Student: The target is a CENP-V/GFA domain-containing protein from Pseudomonadota: MSKEITGGCCCGSVAFKLKDEFAKFFFCHCEQCRKLTGSAHASNLFTAPDNIEWLKGEDKTKRYQHPTRSFAKVFCTDCGSGLPYLTTSGRFLIVPAGSLNEEPSKSLDAQIFCEEQADWHRIGETAKRVEGFDR

The starting antibody Fv, numbered sequentially along each chain, is: VH: EVQLVESGGGVVQPGRSLRLSCAASEFDFSSYYMHWVRQAPGKGLEWVALIGRKNSFKYYADSVKGRFTISRDNSKNTLYLQMNSLRAEDTAVYYCARDDYGKSRFSWAMDVWGQGTTVTVSS VL: EIVMTQSPAFMSATPGDKVNISCKASQDIEKYLNWYQQKPGEAAIFIIQEATKLGPGISPRFSGSGYGTDFTLTINNIESEDAAYYFCLQTDTLPFTFGGGTKVEIK

Here is the predicted structure of the unmutated complex.
Amino acid sequence: MSKEITGGCCCGSVAFKLKDEFAKFFFCHCEQCRKLTGSAHASNLFTAPDNIEWLKGEDKTKRYQHPTRSFAKVFCTDCGSGLPYLTTSGRFLIVPAGSLNEEPSKSLDAQIFCEEQADWHRIGETAKRVEGFDR
Amino acid sequence: EVQLVESGGGVVQPGRSLRLSCAASEFDFSSYYMHWVRQAPGKGLEWVALIGRKNSFKYYADSVKGRFTISRDNSKNTLYLQMNSLRAEDTAVYYCARDDYGKSRFSWAMDVWGQGTTVTVSS
Amino acid sequence: EIVMTQSPAFMSATPGDKVNISCKASQDIEKYLNWYQQKPGEAAIFIIQEATKLGPGISPRFSGSGYGTDFTLTINNIESEDAAYYFCLQTDTLPFTFGGGTKVEIK
């Protein structure tokens, strides 16, 4: 039996659990994913569309559906955190890896749309590494 | 052998309700997605509903949405279809089917079907 | 919803013939097209998944092709036991939709 992994939003209003059973794990560097996350890439796990149980706060989630592309996001209305969402087709549940409280067993399969990668991310990987704020 | 056996069909008047059952045996019922599919007399197949492996993730054809409810009881290895506000156009043989999703591929395949139960809606 | 159009609605074939059945989707469904066989008074039998992949125990006389909107089921060296209705089903997007069916008779 696969173990259960829990997750939720930053503010604690939304919580869920799912089985650690993922088909794919991608970092997507496309412009759309960068805008929706406010970050260098999305970190998307793909699993069965029924692989979720909302433990609390499902009524505090909202879906954004892109008007012309097969692209969506679900987020906490209290804090904006990205949360699991069904693909437009209903074929997969997409799980933002950062929404999980435990590490998934699935290894990263690929980074995709790397031609759209942000230069500040690529160049920034050479910046010094510190613990916490650099004072 | 893997078996699905539907029951609960019959003759009912328009506006009435009927509950179909599908008994599963010889496989791990709780690990499979399940469907209902129907076929009106002399007509083709029509997909009706899908349910996830838990009693959740439920989707319906537009023709039945709001009137039919798919459900399951994994402790009894049984799938259900509650049909309310029945209409003459709901007259059909109703099949249950299991789906192989996630077993070999992450795509849908109704790989085993029951023999069907007949629902007739007439005055 | 996605409309699936099958052609022809009926056909007759002679044993040994190669038979092609067409299925066309109203929008791009990539590879997500299944084929089913149904003999009169029976439940359907799963033949093909993802346009081209034979189900377990299905005769290699059956094959499928297509991607996007245009799909074909081919029956090579057709036999009398292949007389049946054949249905395509798109599984790209909920709600799933069947084609109207093709009746194949063997003379």

Tutor: Every structure and binding outcome here is a computed prediction rather than a measurement.

Student: Can heavy-chain F57→M with Y101→P be regarded as beneficial for engaging the target?

Tutor: No, the pair is predicted to be detrimental. In CDR-H2, F57 rests against target P49, D50 and L86, and methionine loses L86. In CDR-H3, proline gives up Y101's packing on target A48 and P49, though it still hydrogen-bonds to target R91. New bonds elsewhere apparently cannot offset the loss of aromatic packing, which extends to heavy-chain F106 and W108 and light-chain Y32. The starting sequence remains the working design.

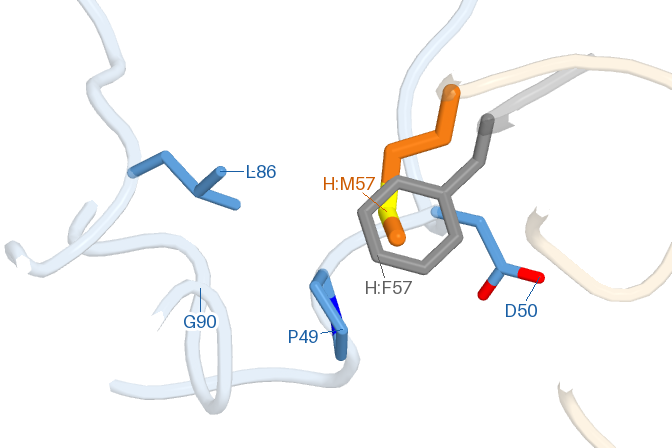
Heavy-chain F57→M near target P49, D50 and L86, with the old side chain gray, the new one orange and target residues blue. Throughout, dashed lines are the polar contacts of just the one model drawn; the text counts only contacts that most of the models share.

Student: Tag the variant with heavy-chain F57→Y and light-chain L94→D: better, worse or tie?

Tutor: Far worse, by prediction. Tyrosine keeps the phenylalanine's contacts and adds a hydrogen bond to the backbone of target G90. In CDR-L3, however, L94 has a backbone-to-backbone hydrogen bond with target S89, whereas aspartate only grazes that residue. A charge may sit poorly against this loop, though this variant alone cannot separate the mutations.

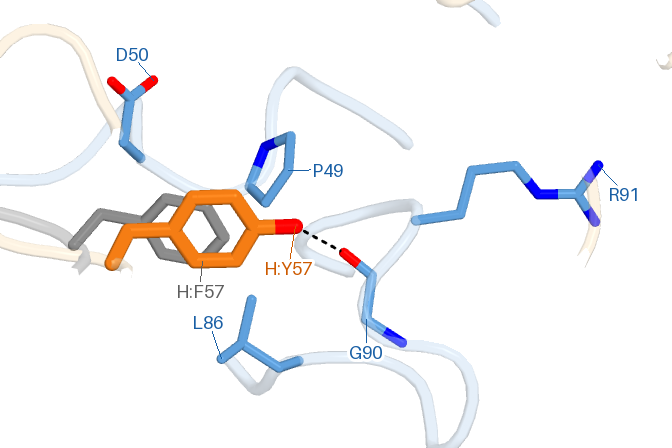
Heavy-chain F57→Y near target P49, D50, L86 and G90.

Student: Verdict on heavy-chain F57→Y with D100→N?

Tutor: Neutral in the model. Tyrosine again reaches target G90. Position 100 in CDR-H3 has no lasting contact with the target as either aspartate or asparagine, so removing its charge disturbs no direct interaction.

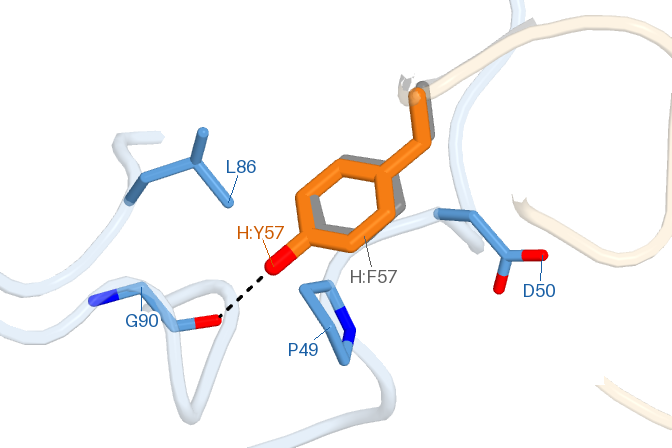
Heavy-chain F57→Y beside target P49, D50, L86 and G90.

Student: Does heavy-chain F57→Y help on its own?

Tutor: No, it is predicted to be inconsequential. The ring keeps its packing, the hydroxyl bonds to target G90, and heavy-chain F106 gains contact with target T47 and A48. Perhaps the new bond merely replaces one to water. Since tyrosine is tolerated, light-chain L94→D is the likely cause of the earlier large drop. Neither tie is carried forward.

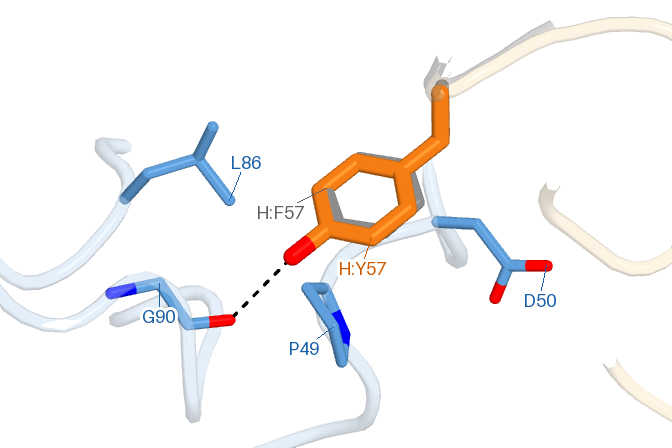
Heavy-chain F57→Y with target P49, D50, L86 and G90.

Student: Better, worse or tie for heavy-chain R53→P?

Tutor: Far worse, the model predicts. This CDR-H2 arginine holds target D50 through a salt bridge and a backbone hydrogen bond. Proline has neither a positive charge nor a backbone NH, and simply leans against D50. Losing that polar grip probably explains the drop, though proline may also strain the loop.

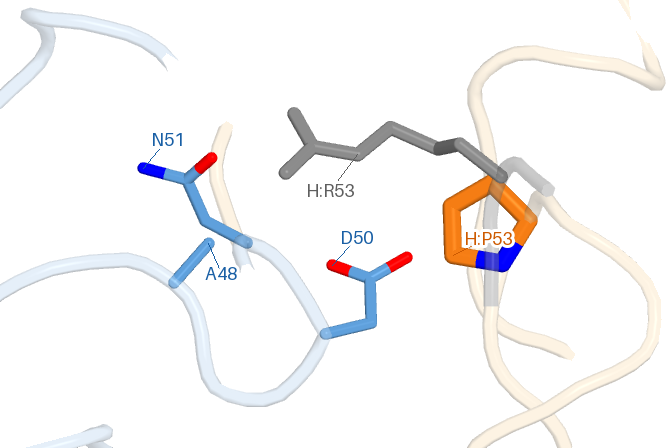
Heavy-chain R53→P near target A48, D50 and N51.

Student: Verdict on heavy-chain F106→I with W108→E?

Tutor: Strongly detrimental, as computed. In the working design, these CDR-H3 aromatics cover nonpolar surface: F106 lies against target A23 and F92, and W108 against target P49. The variant has no reliable docking position, so its contacts are unknown. A smaller side chain and a charged one plausibly suit that surface poorly, but their shares of the loss are unclear.

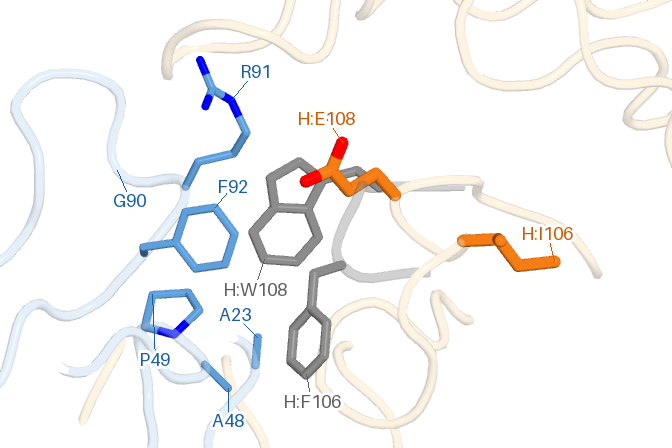
Heavy-chain F106→I and W108→E, laid onto the earlier design's pose, near target A23, P49 and F92.

Student: Can light-chain T91→I be regarded as beneficial?

Tutor: Yes, it is predicted to be beneficial, and it joins the working design. The CDR-L3 threonine has no persistent target contact, and isoleucine only brushes target R91. The gains appear elsewhere: light-chain Y32 now hydrogen-bonds to target R91, and heavy-chain F106 reaches target F22 and T47. The more hydrophobic side chain may act indirectly, by settling neighbouring loops.

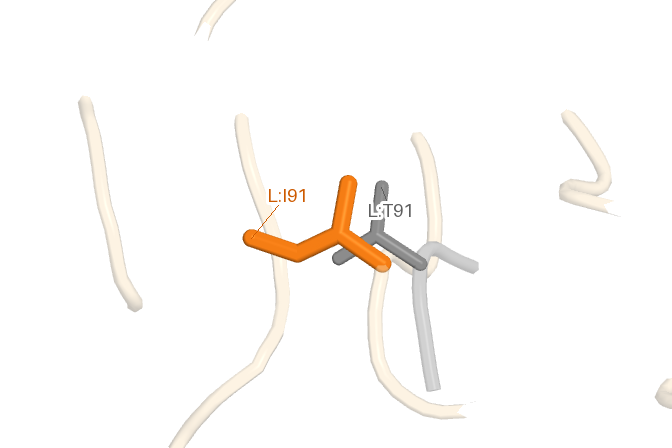
Light-chain T91→I, with no target residue close enough to be drawn.

Student: How would you tag light-chain K31→N?

Tutor: A predicted tie. Neither lysine nor asparagine at this CDR-L1 position stays in touch with the target, so the charge seems dispensable. The working design keeps its lysine.

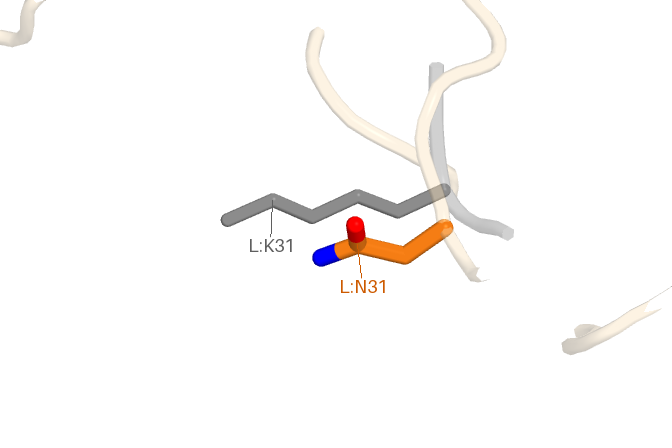
Light-chain K31→N, with no target residue near enough to show.

Student: Verdict on light-chain Y32→F?

Tutor: Neutral, by prediction, so it is not adopted. This CDR-L1 tyrosine both lies against target R91 and hydrogen-bonds to it, while phenylalanine keeps only the packing. The hydroxyl thus seems to add little, and its bond is unlikely to explain the benefit of light-chain T91→I.

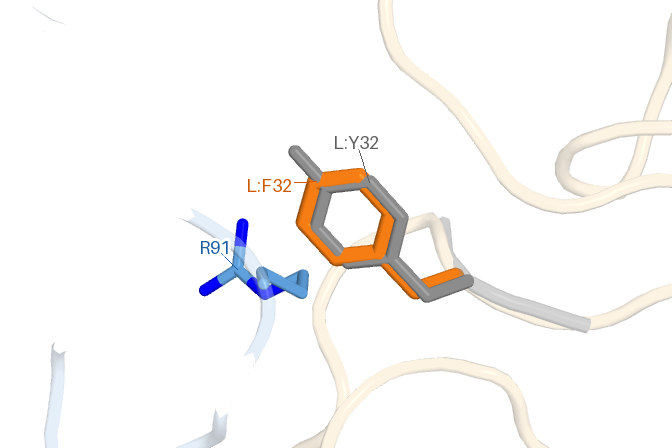
Light-chain Y32→F beside target R91.

Student: Is heavy-chain F57→Y with light-chain F96→L beneficial?

Tutor: No, it is expected to be inconsequential. Tyrosine makes its usual bond to target G90, while light-chain Y32 loses its bond to target R91. Position 96 in CDR-L3 makes no regular target contact with either side chain. The working design is unchanged.

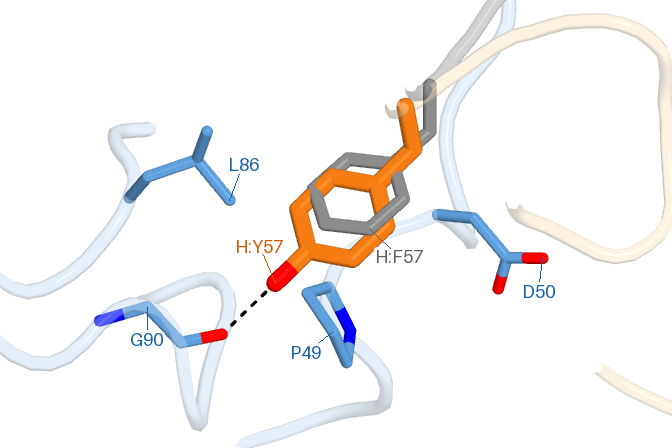
Heavy-chain F57→Y next to target P49, D50, L86 and G90.

Student: Tag heavy-chain R53→H with F57→I.

Tutor: Far worse in the prediction. The model cannot place this variant with confidence. Histidine is shorter than arginine and mostly uncharged, a poor replacement in the salt bridge to target D50. Isoleucine lacks the flat ring that covers target P49 and L86. Either or both could be responsible.

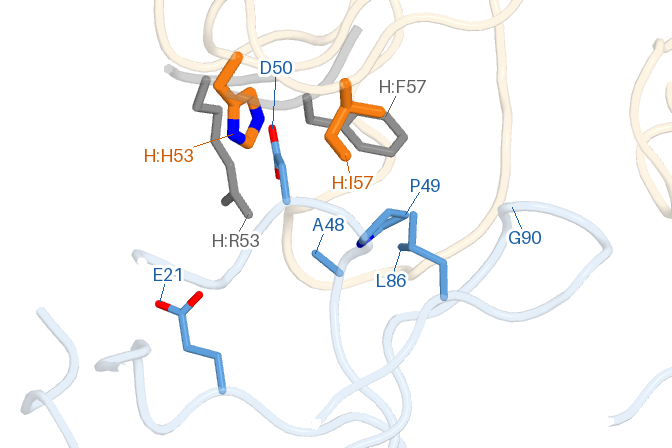
Heavy-chain F57→I and R53→H near target P49, D50 and L86.

Student: Verdict on heavy-chain R105→S with light-chain F96→L?

Tutor: Beneficial, as modelled, and both enter the working design. Neither position holds a contact with the target before or after, and heavy-chain F106 even loses touch with target F22, so the contacts do not explain the gain. Trimming the CDR-H3 arginine might ease repulsion from target R91, but that is conjecture. Light-chain F96→L has appeared in a tie, yet neither mutation is seen alone, so the credit belongs to the pair.

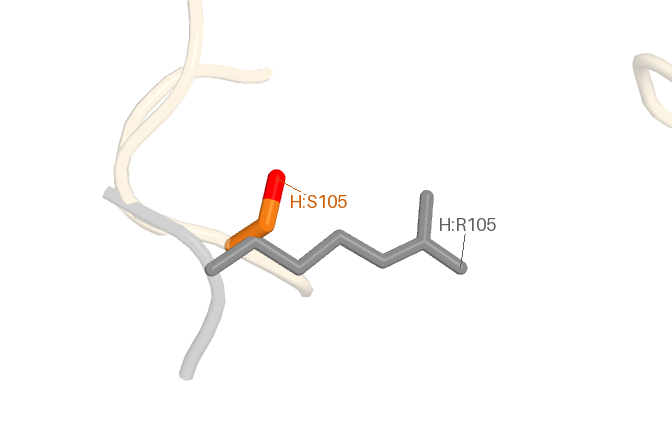
Heavy-chain R105→S, with no target residue close enough to appear.

Student: Can heavy-chain F57→D be regarded as beneficial?

Tutor: No, it is predicted to be highly detrimental. Phenylalanine covers target P49, D50 and L86, and with aspartate no dependable binding arrangement emerges. It would strip away nonpolar packing and put a negative charge beside target D50. Together with the tolerance for tyrosine, this suggests that the position favors an aromatic ring.

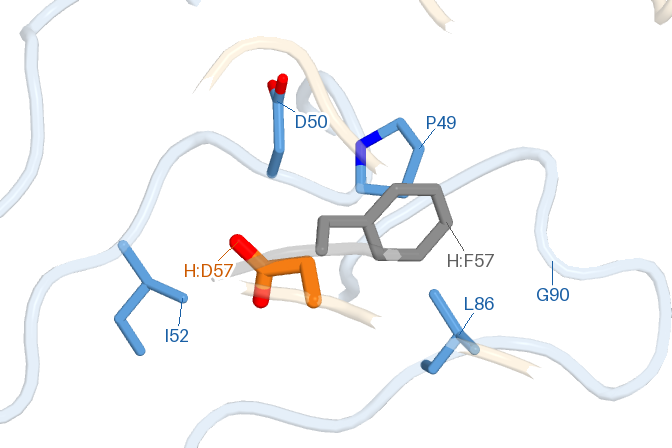
Heavy-chain F57→D near target P49, D50 and L86.

Student: Better, worse or tie for heavy-chain R53→H with light-chain Y32→V?

Tutor: Worse, by prediction. Histidine keeps the backbone bond to target D50 and adds packing and a side-chain hydrogen bond, but the salt bridge is gone. Valine still touches target R91, though it lacks a ring, and light-chain D92 loses a backbone bond to that arginine. A new salt bridge from heavy-chain K54 to target E53 apparently does not compensate. Either mutation could contribute.

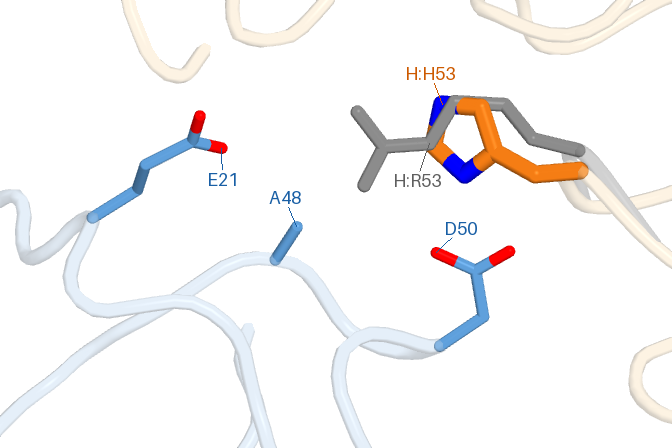
Heavy-chain R53→H near target E21, A48 and D50.

Student: Verdict on heavy-chain Y33→V with R53→N?

Tutor: Severely detrimental, as computed. Y33 in CDR-H1 lies against target D50 and hydrogen-bonds to its side chain and backbone, while R53 supplies the countercharge. The variant gives no trustworthy pose. Valine has no hydroxyl and asparagine no charge, so the hold on D50 is probably weakened from both sides.

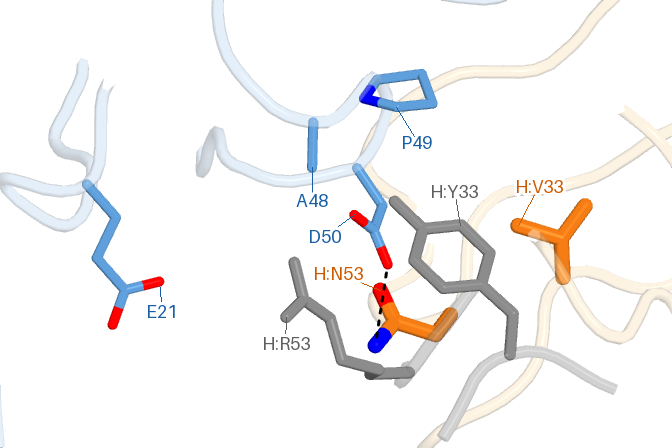
Heavy-chain R53→N and Y33→V near target A48, P49 and D50.

Student: Which design comes out best overall?

Tutor: The one carrying light-chain T91→I and F96→L and heavy-chain R105→S. It is predicted to be far better than the start, with a confidently modelled interface. Its sequence is: VH: EVQLVESGGGVVQPGRSLRLSCAASEFDFSSYYMHWVRQAPGKGLEWVALIGRKNSFKYYADSVKGRFTISRDNSKNTLYLQMNSLRAEDTAVYYCARDDYGKSSFSWAMDVWGQGTTVTVSS VL: EIVMTQSPAFMSATPGDKVNISCKASQDIEKYLNWYQQKPGEAAIFIIQEATKLGPGISPRFSGSGYGTDFTLTINNIESEDAAYYFCLQIDTLPLTFGGGTKVEIK

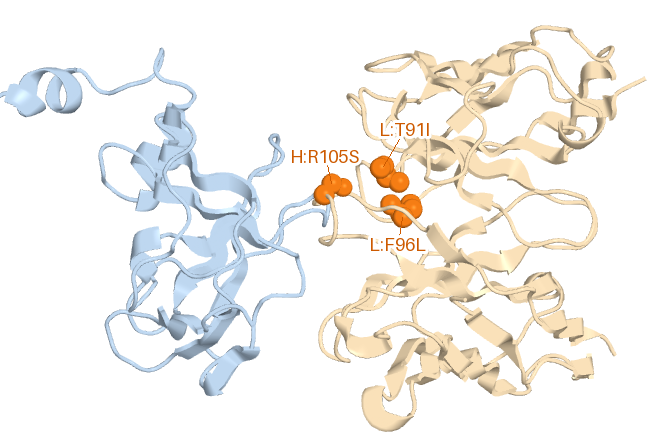
The whole final complex, with the target pale blue, the binder pale orange and side chains that differ from the start as orange spheres.

Student: What does this target want from a binder?

Tutor: The predictions favor a polar grip on target D50, with tyrosine at heavy-chain 33 and arginine at heavy-chain 53. Around it they favor aromatic cover: phenylalanine or tyrosine at heavy-chain 57 over target P49 and L86, and heavy-chain Y101, F106 and W108 across target A23, A48, P49 and F92, though these three are only changed alongside other mutations.

On the target's S89 to R91 loop, the favored design pairs light-chain D92 with R91, sets a ring at light-chain 32 against that arginine, and uses light-chain T93 and L94 to hold S89. The predicted gains come from positions with little or no direct contact: isoleucine at light-chain 91, and serine at heavy-chain 105 together with leucine at light-chain 96.

The predictions disfavor replacing heavy-chain R53, shrinking the contacting aromatics, and putting acidic residues at heavy-chain 57 or, probably, light-chain 94. An extra hydrogen bond does not by itself improve predicted binding.